Substitutions in a nanobody directed against bacterial ribosomal protein uL29

A surface dominated by charged side chains poses a difficult chemical problem, because a binder must replace the water around each group it covers. The site studied here, on the bacterial large ribosomal subunit protein uL29, was of this kind: glutamate, lysine and arginine were interspersed with a few methionines and leucines across helices and loops. All structures and binding effects described below came from computation rather than measurement.

Target sequence: MKPLNADQLRRMSLAELQKELDNLRNEQYRARVQKTIGQLKDTDSMRQIRRNIARITTIINEKRREANL

Starting nanobody sequence: QVQLVESGGGSVQAGGSLRLSCAASGYTSSIYIMGWFRQAPGKEREGVAALNWDDGSTYYADSVKGRFTVSLDNAKNTVYLQMNSLKPEDTALYYCAAKLTFTSNPLDPNSMLYWGQGTQVTVSA

Modelled complex:
């Protein structure tokens, strides 16, 4: 999985960004469950999920600030 | 900001073949997964086949393995579904869908961000 580019994320609407964030949070939950029961095989995907959540969250916050100003 | 348009649906007898096309437009450089989903009358929408745009990996539902092939034409931003050895159970409205981020299940319709309007496939006994 390659990281999402910030310029690409900024071209997305808030609704699109929120949908992708919700999906990644669901994936993170699933990965945590697999780790708890000892079935997680790909720890790099957990790292990439966390990186993409952070990137998307940052862009969402930027867009909300711009809309309020 | 991705638009998906399906084509290639129709009626065919059991044992026949069809090829579906899904043309993607808009900001397609961010697509991560693109795939095919179907919904038969009275049933839930289910994943059929999907393709990872980054590395070309393919994913298939068990019910279609060996019969269906998903492929990508990067130059045309188009994903194809070649359906061979069709069965009456394959009768459904077939949708193209895409998403931009990781999924552990590329065939999960709930994770998809963009959807086409669907194309009907009908397989007669």

Residues were numbered sequentially along each chain, not by an antibody scheme. Each variant was built on, and compared with, the current lead. Initially this was the starting nanobody, which could not be placed reliably on the target.

1. Y27H+Y32W+T101I+M112F exchanged two CDR1 tyrosines for other rings and made two CDR3 positions more hydrophobic. None of the original residues had an assignable partner. The substitutions appeared to leave predicted affinity lower, and they were discarded. The binding mode remained uncertain, so no structural cause could be identified.

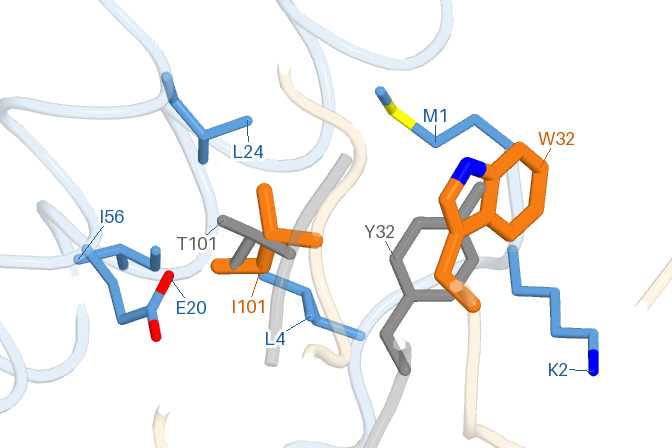
T101I and Y32W with target Met1, Leu4, Glu20 and Leu24, the old side chains in gray, the new in orange and the target's residues in blue. Here and below, any dashes link polar atoms that lie close in one sampled model; the text follows the consensus of the predictions, so the two can differ.

2. Y27V+T101S+F102K+S104T removed a ring from both CDR1 and CDR3 and altered two CDR3 hydroxyl residues, all without known contacts. When these were introduced, the modelled complex was weaker. Its geometry was still unresolved, and the lead was unchanged.

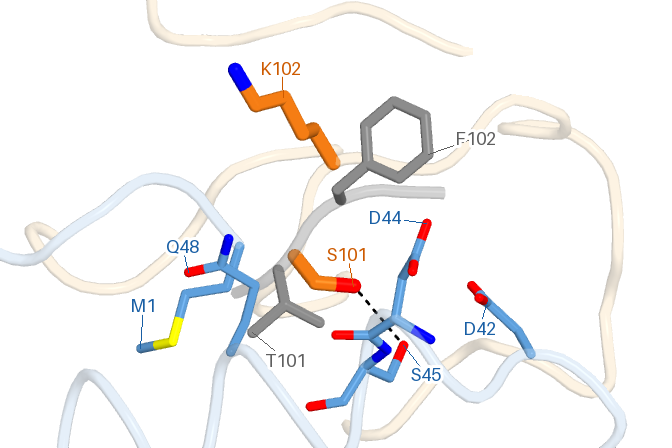
T101S and F102K with target Met1, Asp42, Asp44 and Gln48, the earlier binder superimposed on the variant's pose.

3. S29T+D54T+L100T+F102M placed threonine in each of the three CDRs and a flexible chain at position 102, where Phe102, like the others, had no established partner. Under these substitutions the interface was expected to weaken. No dependable pose emerged to explain the decline, and the variant was set aside.

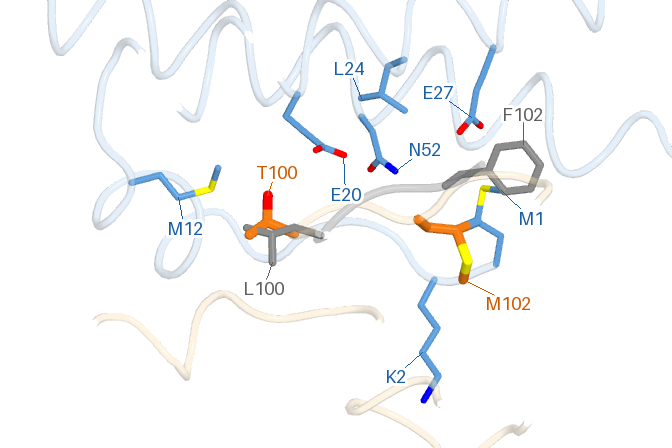
F102M and L100T with target Met1, Met12, Glu20 and Glu27.

4. Y27F+D54S+T101Y removed a hydroxyl from CDR1 and a charge from CDR2, and put a large ring in CDR3. The contacts of the old residues were again unknown. The nanobody bearing these substitutions was predicted to adhere less well than the current lead. It too lacked a defined orientation and was dropped.

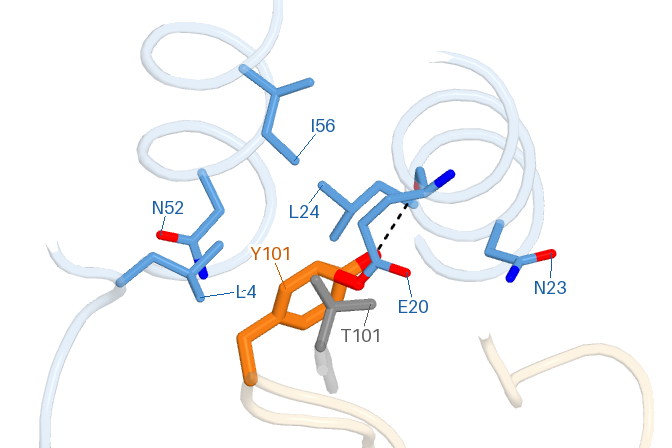
T101Y with target Leu4, Glu20, Leu24 and Ile56.

5. S30H+L100R+L113K replaced a CDR1 serine with histidine and two CDR3 leucines with cations, none at a position with defined contacts. The computed result was poorer binding. Although the site offered several glutamates, the added positive charge came with no credible binding mode, and it was not retained.

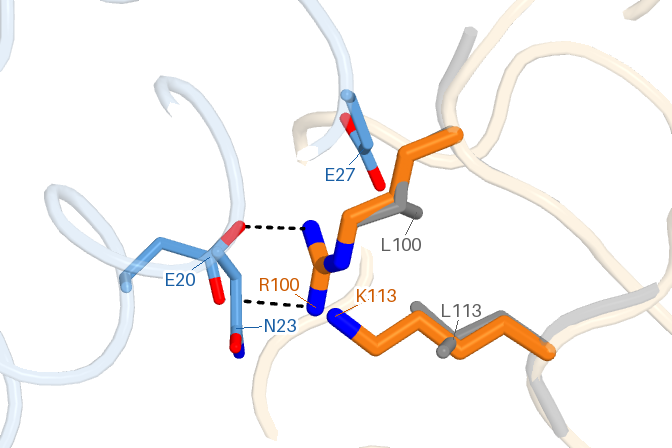
L100R and L113K with target Glu20, Asn23 and Glu27, the earlier binder superimposed on the variant's pose.

6. Y27S+S30D+T101P made CDR1 more polar and introduced a proline into CDR3, replacing residues whose partners were undetermined. Once these were made, the nanobody was predicted to grip more loosely than the current lead, which stood. Proline removes a backbone hydrogen-bond donor, but without a trustworthy pose its part could not be judged.

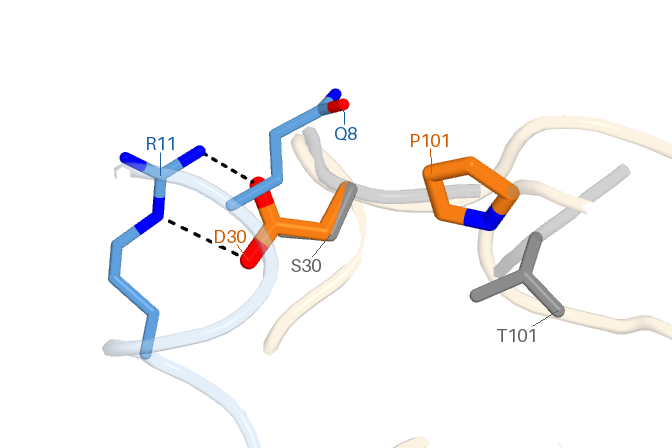
T101P and S30D with target Gln8 and Arg11, the earlier binder superimposed on the variant's pose.

7. S30T+Y32P+K99F+F102N removed rings at positions 32 and 102 and installed one in place of Lys99; no contacts had been established for any of the four. Predicted affinity seemed to fall. The placement stayed ambiguous, leaving the loss unexplained, and the variant was abandoned.

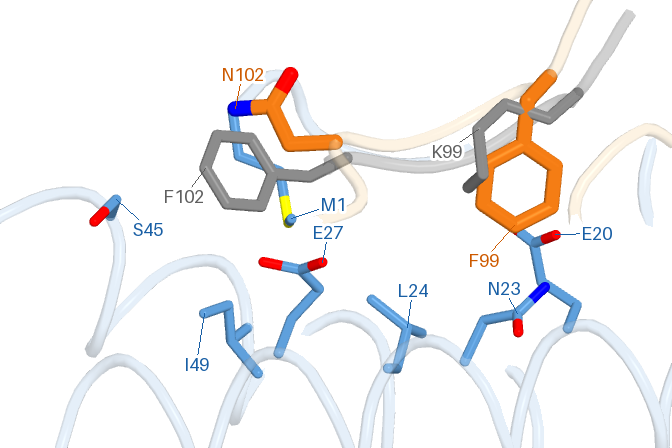
F102N and K99F with target Met1, Glu20, Leu24 and Glu27.

8. Y27D+S30N+N110L+Y114V added polar groups to CDR1 and aliphatic ones to the end of CDR3, where the old residues likewise had no identified partners. With these introduced, the computed complex was less tight. It yielded no interpretable interface, and the starting nanobody remained the lead.

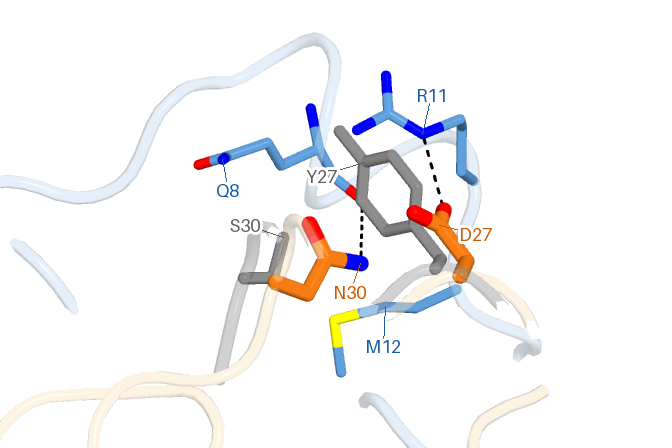
Y27D and S30N with target Gln8, Arg11 and Met12.

9. L100F+N105Q enlarged two CDR3 residues, neither of which had known contacts. Under this pair the predicted interface became stronger, and the variant became the current lead. A defined pose appeared: Phe100 lay against target Met12 and hydrogen-bonded through its backbone to target Glu20, while Gln105 rested on target Arg30 and hydrogen-bonded to it. An aromatic ring suits methionine, and the longer amide may have reached the arginine more easily, but the two contributions could not be separated.

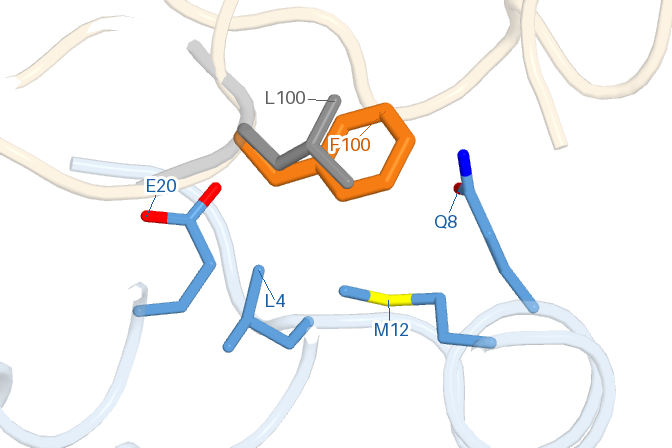
L100F with target Leu4, Gln8, Met12 and Glu20.

10. K99G+Q105D altered Lys99, which formed a salt bridge with target Glu20, and Gln105, the partner of target Arg30. The nanobody bearing them was predicted to adhere far worse than the current lead and was rejected. The defined pose was lost. Aspartate could in principle pair with arginine, but it is shorter than glutamine, while glycine removed the salt bridge and may have loosened the base of CDR3. Either substitution could have been responsible.

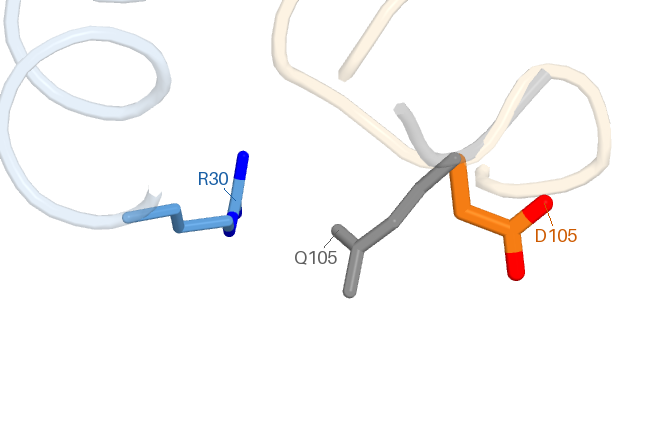
Q105D with target Arg30, the variant superimposed on the earlier design's pose.

11. I31F+F100R+F102Q+T103S changed four residues. Ile31 in CDR1 grazed target Lys2; in CDR3, Phe100 engaged target Met12 and Glu20, Phe102 lay against Met1, Glu27 and Ile49, and Thr103 hydrogen-bonded to Glu27. This variant was computed to bind better and became the lead. Arg100 and Ser103 preserved their predecessors' interactions, the arginine presumably packing through its aliphatic stem. Gln102 kept only target Met1 and Ile49, Phe31 had no persistent partner, and binder Gln1 lost a hydrogen bond to the backbone of target Arg11. These contacts did not account for the gain.

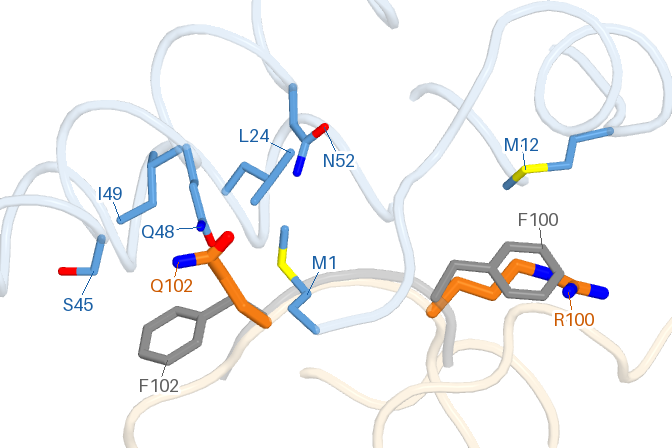
F102Q and F100R with target Met1, Met12 and Ile49.

12. S104A removed the hydroxyl of CDR3 Ser104, which hydrogen-bonded to target Glu27 through both side chain and backbone. Once it was made, the modelled grip was far looser than that of the current lead, and serine was kept. The variant could no longer be positioned with confidence. Because only one oxygen had been removed, the hydroxyl's bond to the carboxylate probably helped to anchor the loop.

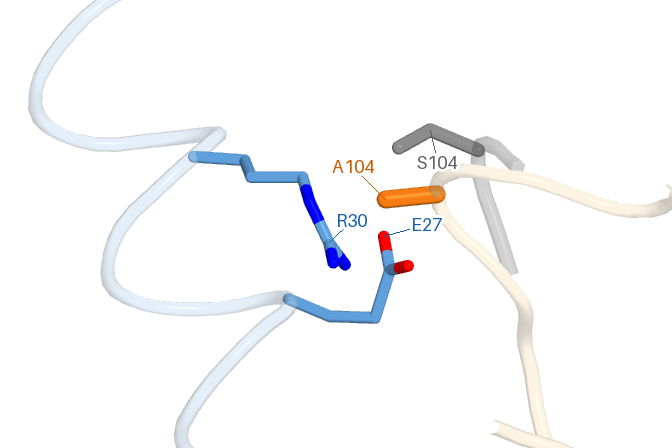
S104A with target Glu27 and Arg30, the variant superimposed on the earlier design's pose.

13. Y32E+R100I+Q102F replaced Tyr32, which lay on target Met1; Arg100, which engaged target Met12 and Glu20; and Gln102, which touched target Met1 and Ile49. The substitutions appeared to raise predicted affinity and were carried forward. Ile100 kept the backbone bond to target Glu20 and packed against Leu4, Met12 and Glu20. Phe102 covered target Met1 and Glu27, whereas Glu32 only brushed Met1 and Lys2. Binder Lys99 regained its salt bridge to target Glu20, and Ser104 gained a hydrogen bond to target Arg30. Better nonpolar burial was a plausible cause, although no substitution was isolated.

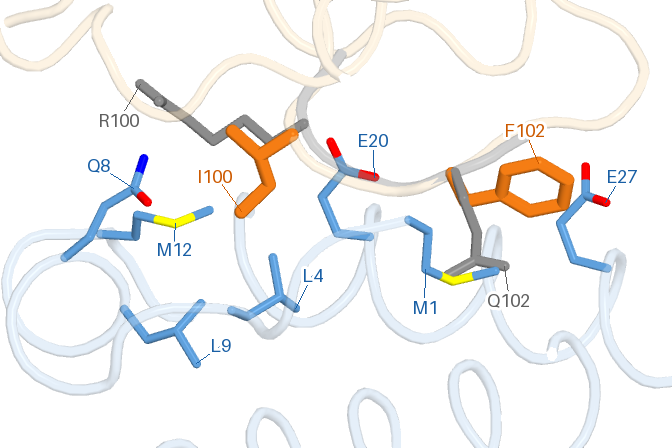
R100I and Q102F with target Met1, Leu4, Met12, Glu20 and Glu27.

14. I100F replaced the isoleucine that sat among target Leu4, Met12 and Glu20. When it was introduced, the predicted complex was tighter, making this variant the lead. Phe100 packed against target Gln8 and Met12 and retained the backbone bond to Glu20. The flat ring probably matched this patch better than a branched chain did. Binder Lys99 lost its salt bridge to target Glu20, suggesting that this ion pair was dispensable.

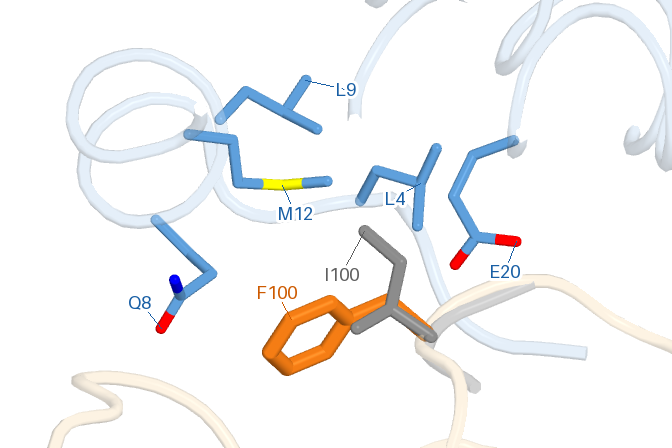
I100F with target Leu4, Gln8, Met12 and Glu20.

15. D54Q+F100L+T101Y+S103K altered Asp54 and Ser103, which only skimmed target Lys2 and Glu27 respectively, and Phe100, which lay on target Gln8 and Met12. It also replaced Thr101, which packed against target Leu4, Glu20 and Leu24 and hydrogen-bonded to Glu20 through backbone and side chain. Under these substitutions the interface was expected to become much weaker, and the lead was retained. No reliable pose survived. Tyrosine may have been too large for the threonine's enclosed position, and leucine lacked the ring at 100, but the damage could not be apportioned.

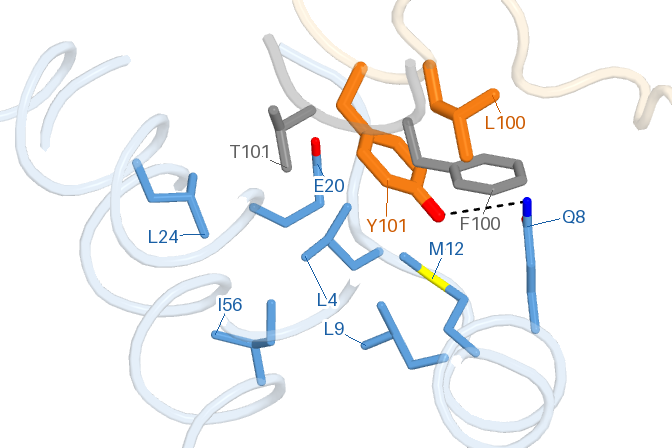
T101Y and F100L with target Leu4, Gln8, Met12, Glu20 and Leu24.

16. F31I+N110A+Y114K replaced Phe31 and Asn110, whose backbones hydrogen-bonded to target Lys2 and Lys19 respectively, and Tyr114, which lay on target Glu16 and hydrogen-bonded to it. The nanobody bearing them was predicted to hold the target far less well than the current lead and was discarded. Ala110 kept the backbone bond, and binder Lys114, Glu32 and Lys99 formed salt bridges with target Glu16, Lys2 and Glu20, in that order. However, Ile31 scarcely reached target Lys2, binder Ser30 lost its backbone bond to that lysine, and Phe100 left target Gln8. The new ion pairs, costly to desolvate, probably failed to compensate for the lost packing and backbone bonds.

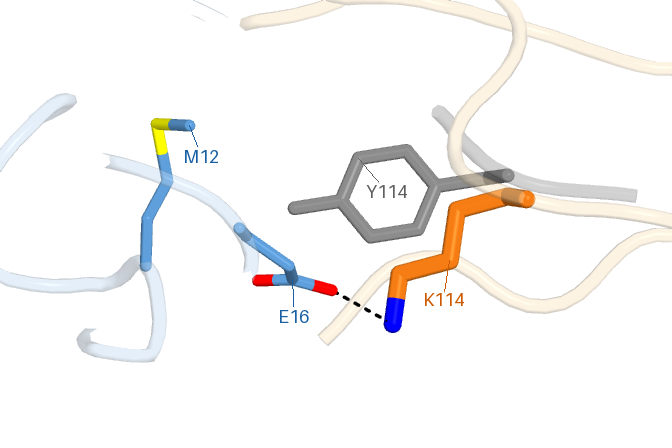
Y114K with target Met12 and Glu16.

The best design overall was variant 14, which differed from the start by I31F+Y32E+L100F+T103S+N105Q. Its predicted binding was far better than that of the starting nanobody, and its interface was modelled with confidence.

Final nanobody sequence: QVQLVESGGGSVQAGGSLRLSCAASGYTSSFEIMGWFRQAPGKEREGVAALNWDDGSTYYADSVKGRFTVSLDNAKNTVYLQMNSLKPEDTALYYCAAKFTFSSQPLDPNSMLYWGQGTQVTVSA

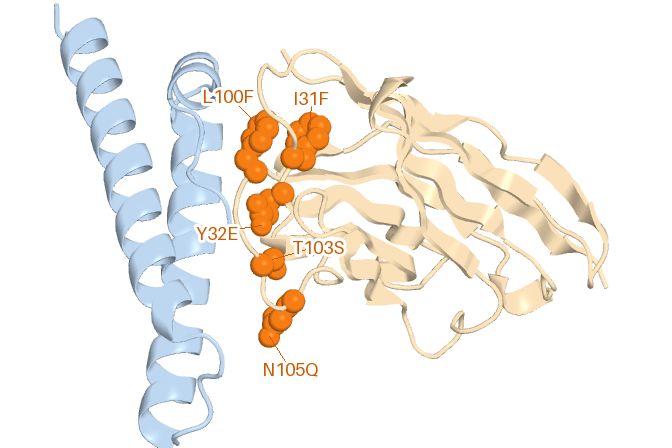
The whole final complex, with the target in pale blue, the binder in pale orange and the side chains that differ from the start as orange spheres.

The predictions favored an interface carried chiefly by CDR3. Single substitutions gave the firmest guidance: an aromatic ring at binder position 100, against target Gln8 and Met12, and a serine hydroxyl at 104, bonded to target Glu27 and Arg30. Less direct evidence supported a compact hydroxyl residue at 101 for target Glu20, phenylalanine at 102 over Met1, glutamine at 105 against Arg30 and tyrosine at 114 on Glu16. Binder residues 28 to 31 held the target's N-terminal segment, largely by backbone hydrogen bonds to Lys2 and Gln8. At the other end of the interface, the backbones of binder Asn110 and Ser111 bonded to target Lys19 and Asn23, and Leu113 supplied packing.

The models argued most clearly against removing the hydroxyl at 104. They also cautioned, from combined substitutions only, against bulk at 101, pairing glycine at 99 with aspartate at 105, and exchanging rings for salt bridges. Despite the site's many charges, the predictions favored close packing and hydrogen bonds from neutral groups over additional ion pairs.